The target is a SPOR domain-containing protein from Stutzerimonas balearica.

Target sequence: MRPVAPTSAPATTEAASAPVRTGWVVQVARVSNRNTAEALQERLRAEGYDAFIGDAGAMTLVYAGPLADRDEANRLRDRLSAEQRLDGIVVRIGDD

Starting nanobody, numbered sequentially along the chain: EVQLVESGGGLVQAGGSLRLSCVASGIDIERVQIAWYRQPPGNERDWVATIVWDLRDYADSVKGRFTVSRDNAKNTLYLQMNSLEPEDTATYYCWDGRSNIWGQGTLVTVSS

Computed backbone of the complex, before any changes:
């Protein structure tokens, strides 16, 4: 039996900002300031939505989802618009 | 079609104040991320302030001096700039985060 005592990975300077999720999402923000993205993410989660952050170069993106197909994402977009007065766009992520 | 029109720029002495306006059409600014950016002469465009939902945030260099706000009835975004410094000299742009549309910009010059 091998011991499984992993050392903490050292911090690296690599750009580890790529999205970890794939699927259909509602993009609600693109910001240069990550603190703003995190605040919006937390506010959406507090309202009961699944929300997460992705990166696109110098920008930080805030998403709601992911969802299995576009129709579900369209319904989420419409729900956010109607219930939260927040208009986003439906995009597919994780398959560029 | 989304259009953003900035106004209110001009020449102002250091220590002074100025209020910029951004009138939007083709969107409801209360429902989108909308922001102010600035481009100092010969430099890249820098983020200044954002409003999205009920959240407001500012670049460190302007915190405590600049205030972003909006008037939803006029579909207008404002930037109140106080305690202006020569380093604030730039063309100021309004930006719609949903459509990625920019305004034409309004020039602010702060003299010492």
């Amino acid at each position: 039996m091998r011991p499984v005592a992993p050392t903490s990975a050292p911090a690296t300077t690599e750009a580890a900002s790529a999205p970890v999720r794939t699927g259909w999402v509602v993009q609600v923000a693109r910001v240069s300031n990550r603190n703003t993205a995190e605040a919006l993410q937390e506010r959406l989660r507090a309202e009961g939505y699944d929300a997460f952050i992705g990166d696109a170069g110098a920008m930080t993106l805030v998403y709601a989802g992911p969802l299995a197909d576009r129709d579900e994402a369209n319904r989420l977009r419409d729900r956010l618009s109607a219930e939260q007065r927040l208009d986003g766009i439906v995009v597919r992520i994780g398959d560029d | 079609e989304v259009q953003l029109v900035e106004s209110g720029g001009g020449l102002v002495q250091a220590g002074g104040s100025l209020r910029l306006s951004c009138v939007a059409s083709g969107i409801d600014i209360e429902r989108v991320q909308i922001a102010w950016y600035r481009q100092p002469p010969g430099n890249e465009r820098d983020w200044v302030a954002t409003i999205v939902w009920d959240l407001r945030d500012y670049a460190d260099s302007v915190k405590g001096r600049f205030t972003v706000s909006r008037d939803n009835a006029k579909n207008t975004l404002y930037l109140q700039m106080n305690s202006l410094e020569p380093e604030d000299t730039a063309t100021y742009y309004c930006w719609d985060g949903r459509s990625n549309i920019w305004g034409q910009g309004t020039l602010v010059t702060v003299s010492s």

All structures and binding outcomes here are computer predictions, not measurements.

The first variant swaps V to A at position 32, in the binder's CDR1, and is expected to be a weaker binder. V32 only grazes the target's D87, and alanine makes no lasting contact. Despite small gains elsewhere, the neighboring binder residue R31 loses its backbone hydrogen bond to D87, so valine may help by holding the loop in shape. The starting design remains the parent sequence, the best so far, against which each variant is compared.

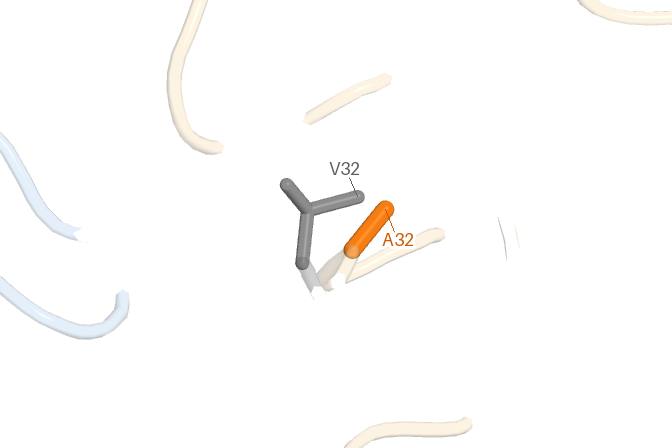
V to A at position 32, with the old binder laid onto the new pose and no target residue near enough to draw; close-ups show old side chains in gray, new ones in orange and target residues in blue. Each close-up shows one of several predicted models, with close polar atoms joined by dashes; the text follows the consensus of the predictions, so the two can differ.

Swapping D to A at position 57, in CDR2, leaves predicted binding about the same. Aspartate hydrogen-bonds to the target's N33 and T36, whereas alanine merely rests against T36. Those bonds seem to add little here, perhaps because water can satisfy the same polar groups. The parent sequence keeps D57.

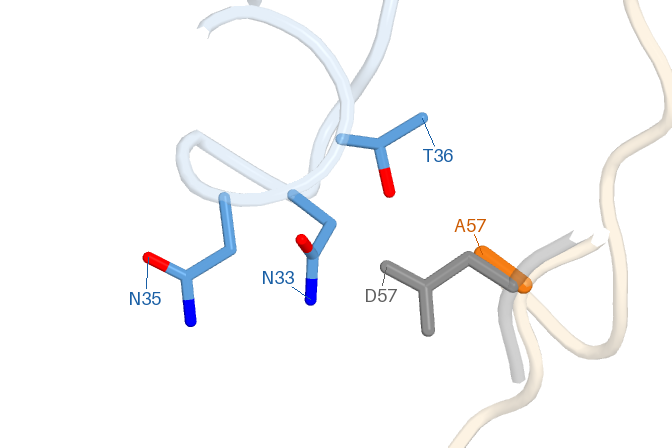
D to A at position 57, with target residues N33, N35 and T36.

With Q to I at position 33, in CDR1, the design comes out behind in the prediction. Glutamine lies against the target's A29 and hydrogen-bonds to the backbone of its R30. Isoleucine touches A29 and V31 of that strand but cannot make the bond. The extra hydrophobic contact apparently does not pay for leaving a backbone group without its partner.

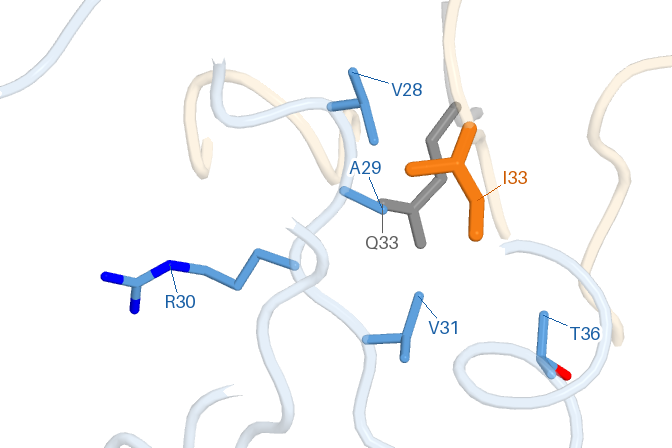
Q to I at position 33, beside the target's strand from V28 to V31.

The next variant combines R to T at position 31, T to S at 50, V to L at 52 and N to Y at 100, and its predicted binding is weaker. Threonine at 31 stays in touch with the target's R85 and D87, but lacks arginine's salt bridge to D87 and hydrogen bonds to S81. Leucine at 52 adds the target's L86 to the existing L40 contact, while positions 50 and 100 lose their faint contacts. No single swap can be blamed.

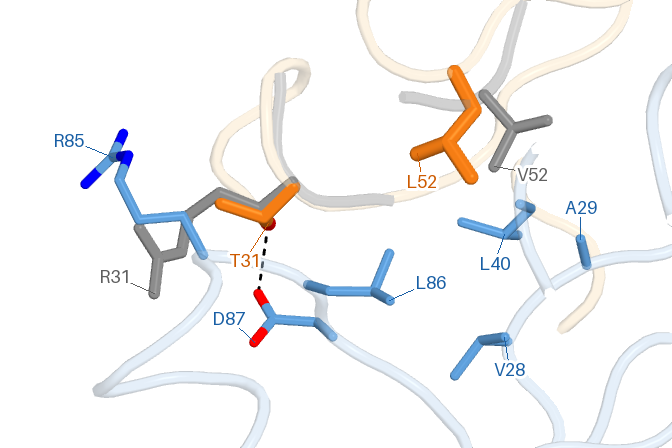
R to T at position 31 and V to L at 52, with the old binder laid onto the new pose, near target residues L40, R85, L86 and D87.

Taken together, E to D at position 30, D to E at 54, D to E at 57 and Y to H at 58 are predicted to be harmless, though no improvement. Positions 30 and 54 keep their salt bridges to the target's R85 and R43, plausibly because long, flexible arginines can meet an acid of either length. E57 bonds to the backbone of the target's N33, and position 58 loses only a glancing contact. The parent sequence is unchanged.

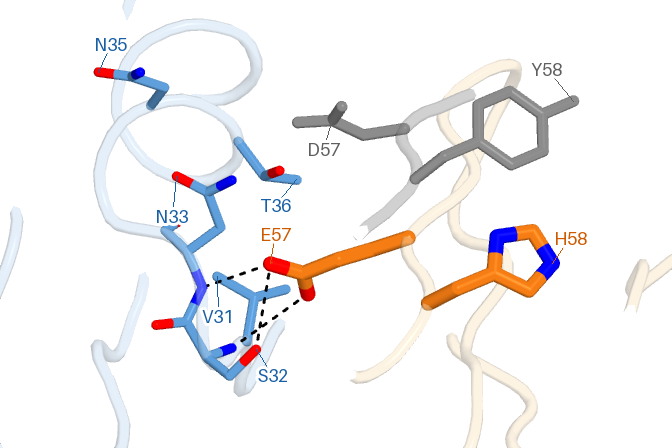
D to E at position 57 and Y to H at 58, near target residues S32, N33, N35 and T36.

V to K at position 52, in CDR2, is expected to give a much weaker binder. Valine sits against L40 on a target helix, and with lysine the binder can no longer be placed reliably. A likely reason is the cost of pushing a charge into a hydrophobic patch, where it sheds water without finding a partner.

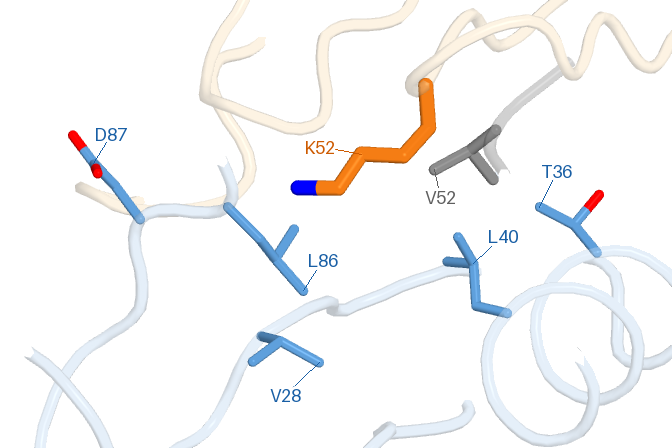
V to K at position 52, with target residues including T36, L40 and L86.

A variant carrying R to G at position 31, D to G at 54, D to Y at 57 and R to D at 98 falls far behind in the prediction. Its position on the target is uncertain, so only the old contacts offer clues. The swaps remove the side chains that form salt bridges with the target's D87 and R43, and put an acid where it could repel D87. Glycine may also loosen both loops it enters.

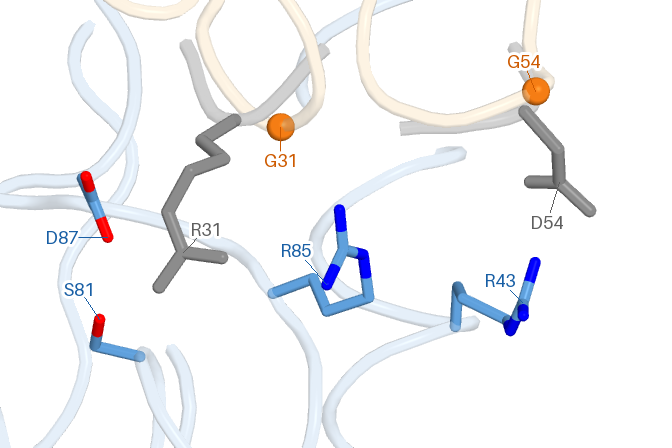
R to G at position 31 and D to G at 54, laid onto the earlier design's pose, with target residues R43, S81, R85 and D87.

Predicted binding is much weaker after Y replaces Q at position 33. Like isoleucine, tyrosine touches the target's A29 and V31 and loses the hydrogen bond to the R30 backbone. Its hydroxyl, held at the end of a rigid ring, is presumably in the wrong place to substitute for glutamine's amide.

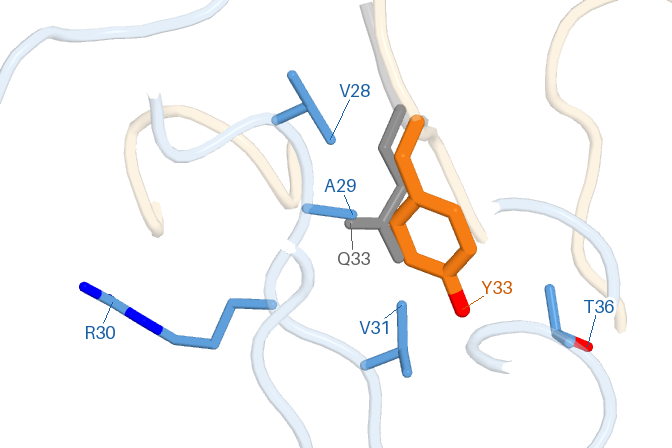
Q to Y at position 33, beside target residues A29, R30 and V31.

The combination of R to G at position 31, L to F at 55, D to W at 57 and R to K at 98 is predicted to be very harmful, and yields no dependable binding arrangement. Glycine removes the side chain that reaches the target's S81, R85 and D87, while two bulky rings arrive beside the helix carrying its T36, A39 and L40. Lost contacts and crowding are both plausible causes.

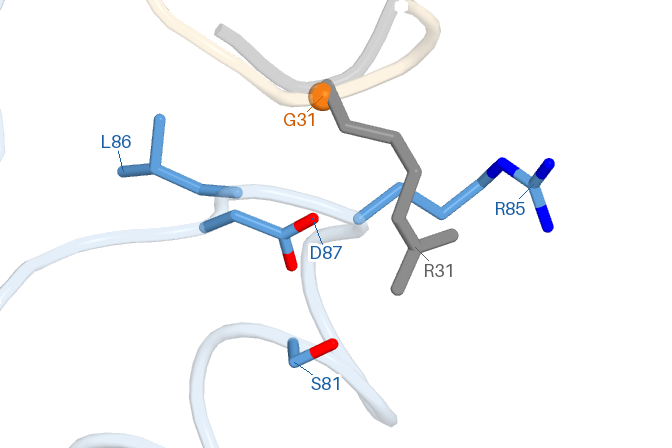
R to G at position 31, with target residues S81, R85, L86 and D87.

Swapping T to N at position 50, in CDR2, is expected to make a stronger binder. Threonine hardly reaches the target's T36, whereas asparagine settles against its V31, and the binder's W95 picks up a contact with the target's M59. The slightly longer side chain may let the two surfaces seat more closely. N50 is carried forward into the parent sequence.

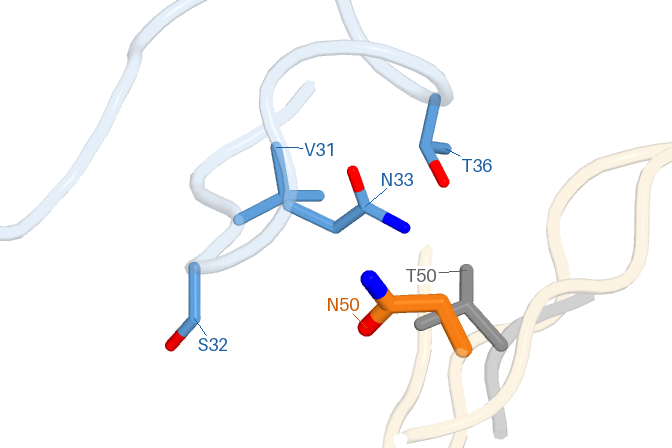
T to N at position 50, with target residues V31, S32, N33 and T36.

On this new parent, D to E at position 57 comes out far behind in the prediction. Glutamate touches the target's T36 but loses the hydrogen bonds to it and to N33. The binder's Q33 and N50 also let go of the target's V31, and W95 leaves M59. Since alanine was tolerated at 57, the missing bonds are an unlikely full explanation. Glutamate was also tolerated earlier, in a combination containing T50, so its extra length may be disruptive only with certain neighbors.

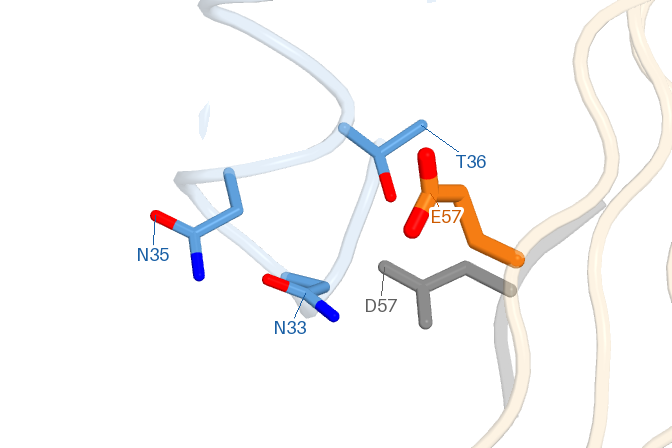
D to E at position 57, with target residues N33, N35 and T36.

Next come R to S at position 31, I to M at 34, N to T at 50 and V to I at 52, and predicted binding is much weaker. Serine keeps the backbone bond to the target's D87 but cannot reach S81. Position 34 stays out of contact, threonine at 50 gives up the target's V31, and isoleucine at 52 moves from L40 to A29 and L86. The binder's Q33 also loses its snug fit against the strand. Undoing the helpful swap at 50 probably contributes, but the effects cannot be separated.

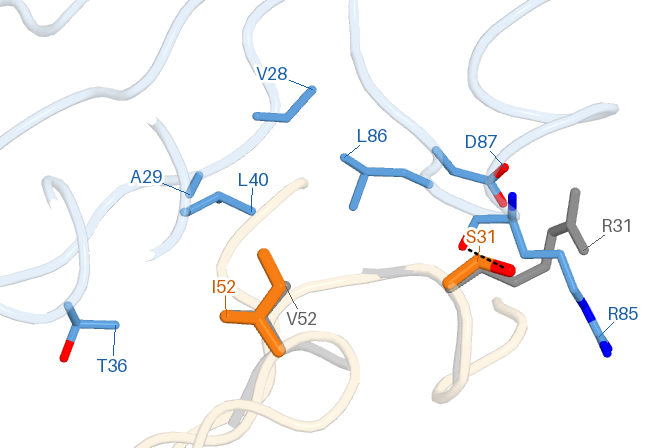
R to S at position 31 and V to I at 52, with target residues including A29, L40, R85, L86 and D87.

Q to R at position 33 is predicted to be very harmful. Glutamine now fits against the target's A29 and V31 while bonding to the R30 backbone, and with arginine no trustworthy complex emerges. Arginine can donate hydrogen bonds, but is probably too long and too charged for this spot. Along with isoleucine and tyrosine, it suggests that both the size and the neutral amide of glutamine matter.

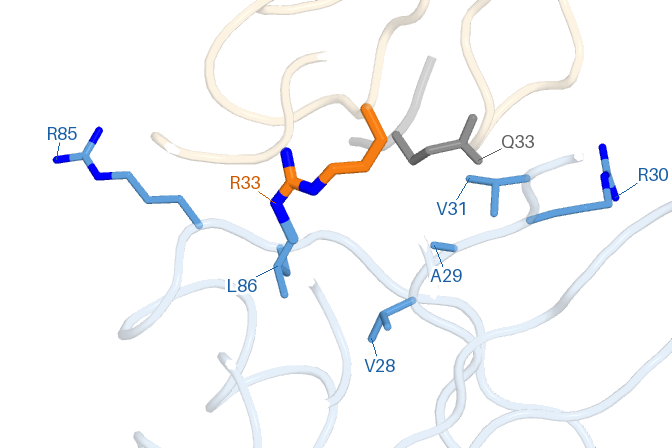
Q to R at position 33, with the target's V28 to V31, R85 and L86.

The swap of D to N at position 57 makes no real difference to predicted binding. Asparagine keeps the hydrogen bond to the target's T36 and drops the one to N33. CDR3 gains bonds to the target's Q27, R30 and D87, while CDR2 loses contacts with its V31 and L40. A negative charge seems unnecessary at 57, though the parent sequence retains aspartate.

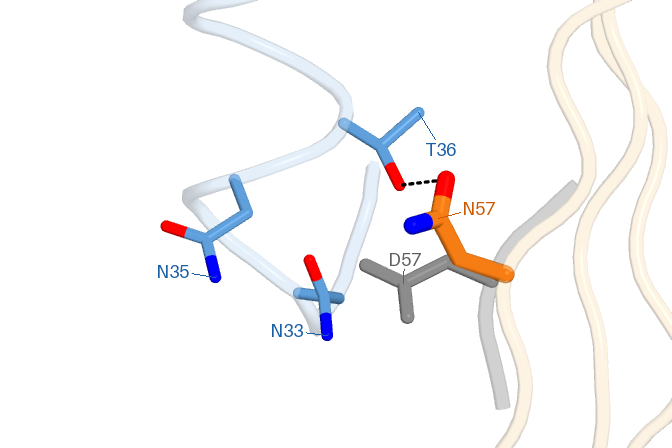
D to N at position 57, with target residues N33, N35 and T36.

With W to V at position 95, at the base of CDR3, the variant comes out ahead in the prediction. Tryptophan leans on the target's R30 and M59, and valine has no steady contact at all. However, the binder's G97 and R98 now make backbone hydrogen bonds with the target's R30 and Q27, and its W53 bonds to the backbone of R85. Removing the large ring may let CDR3 lie closer along the strand, although similar CDR3 bonds appeared with N57 without a net gain. V95 joins the parent sequence.

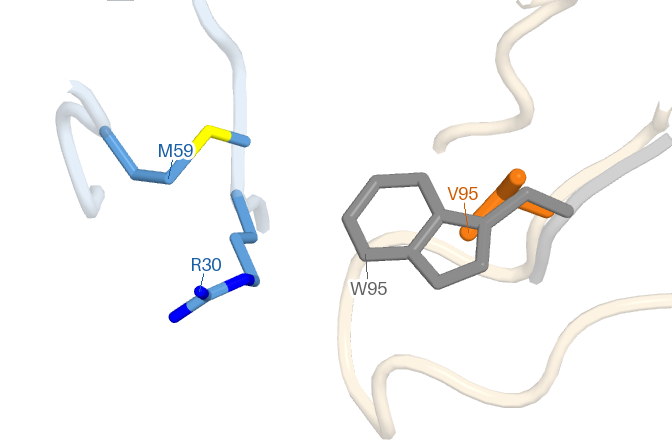
W to V at position 95, with target residues R30 and M59.

A variant with R to Y at position 31, I to M at 34, D to S at 54 and N to W at 100 is expected to be a stronger binder. Tyrosine keeps the backbone bond to the target's D87 and hydrogen-bonds to R85, removing a positive charge that sat close to that arginine. Tryptophan at 100 covers the target's R30 and M59, the surface that W95 once touched, and the binder's S99 gains contact with I89. Neither M34 nor S54 contacts the target. The design thus advances despite losing the salt bridges from 31 to D87 and from 54 to R43. The aromatic contacts are a plausible reason, but no swap is tested alone, and all four are carried forward.

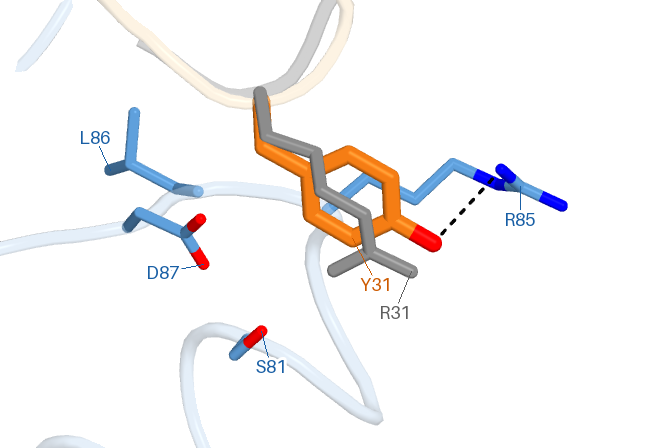
R to Y at position 31, with target residues S81, R85, L86 and D87.

Predicted binding holds about level with N to M at position 50. In the current parent, asparagine touches the target's V31 and T36 and hydrogen-bonds to T36, while methionine keeps only the nonpolar contact with T36. Neither the bond nor the V31 contact appears essential, so reaching farther than threonine may be what counts. N50 stays.

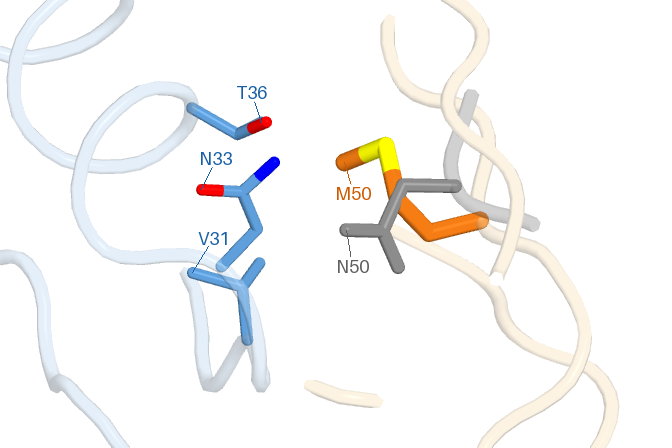
N to M at position 50, with target residues V31, N33 and T36.

Together, Y to F at position 31, N to R at 50, D to L at 57 and S to P at 99 are expected to weaken binding greatly. No reliable placement is found, leaving several possible causes. Phenylalanine lacks the hydroxyl for bonding to the target's R85, arginine brings bulk and charge beside its V31, leucine cannot bond to N35 or T36, and proline may distort CDR3 next to I89.

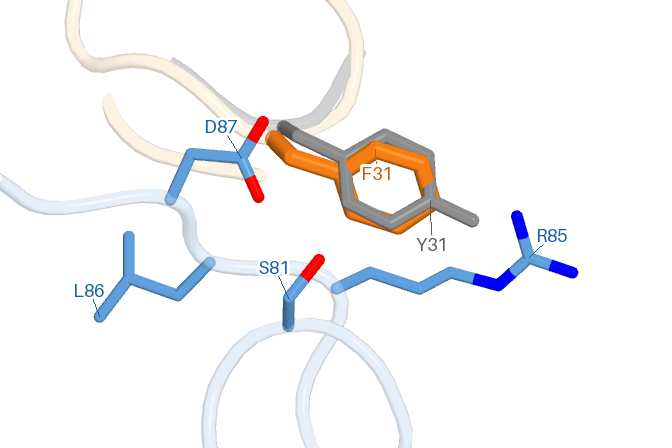
Y to F at position 31, laid onto the earlier design's pose, with target residues S81, R85, L86 and D87.

E to T at position 30, in CDR1, is predicted to be harmless but brings no gain. Glutamate's salt bridge with the target's R85 gives way to a faint touch. The pair may be exposed enough to water that it contributes little, and the parent sequence keeps E30.

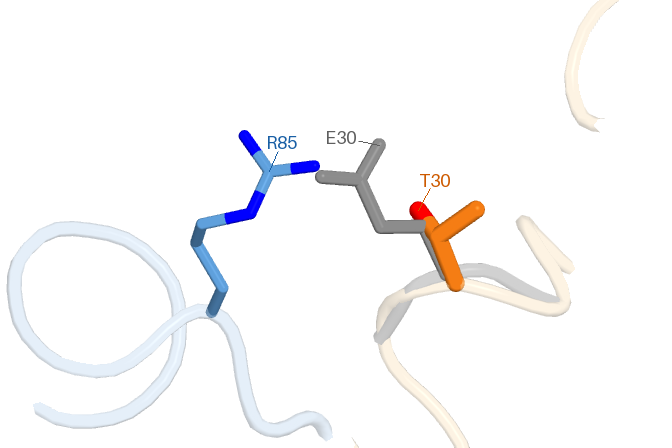
E to T at position 30, with target residue R85.

The best design overall therefore carries Y31, M34, N50, S54, V95 and W100. It is expected to be a much stronger binder than the starting nanobody, and its interface is predicted with confidence.

Final sequence: EVQLVESGGGLVQAGGSLRLSCVASGIDIEYVQMAWYRQPPGNERDWVANIVWSLRDYADSVKGRFTVSRDNAKNTLYLQMNSLEPEDTATYYCVDGRSWIWGQGTLVTVSS

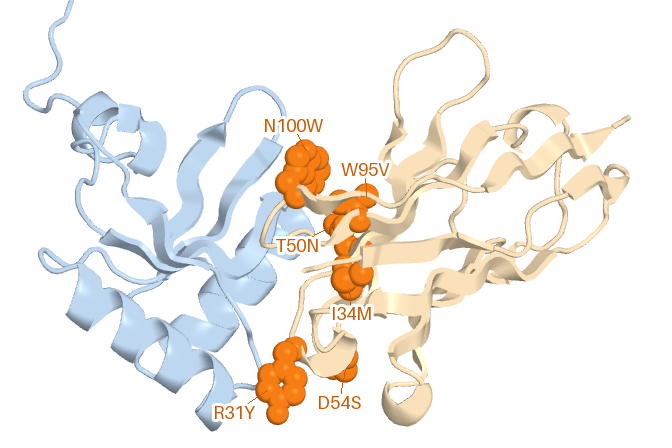
The whole final complex, with the target in pale blue, the binder in pale orange and side chains that differ from the start as orange spheres.

The predictions favor a binder that fits closely along the target's strand from Q27 to V31. Glutamine at binder position 33 serves this best, bonding to the backbone while lying against A29 and V31. A small residue at 95 is favored, with G97 and R98 making backbone bonds to the strand. The best design also covers the target's R30 and M59 with W100, and meets its R85 and D87 with Y31, supported by V32, although the individual value of those two aromatics is unknown.

Against the target's helices, the favored design offers hydrophobic side chains, with V52 on L40 and the unvaried W53 among L40, R43, L44 and L86. Near the target's T36, position 50 does well with asparagine or methionine, and 57 accepts aspartate, asparagine or alanine. Salt bridges from binder positions 30, 31 and 54 appear dispensable. The predictions argue against replacing Q33, shrinking V32, putting a charge at 52 or pairing E57 with N50, and more tentatively against combinations that put glycine at 31 or bulky residues at 57.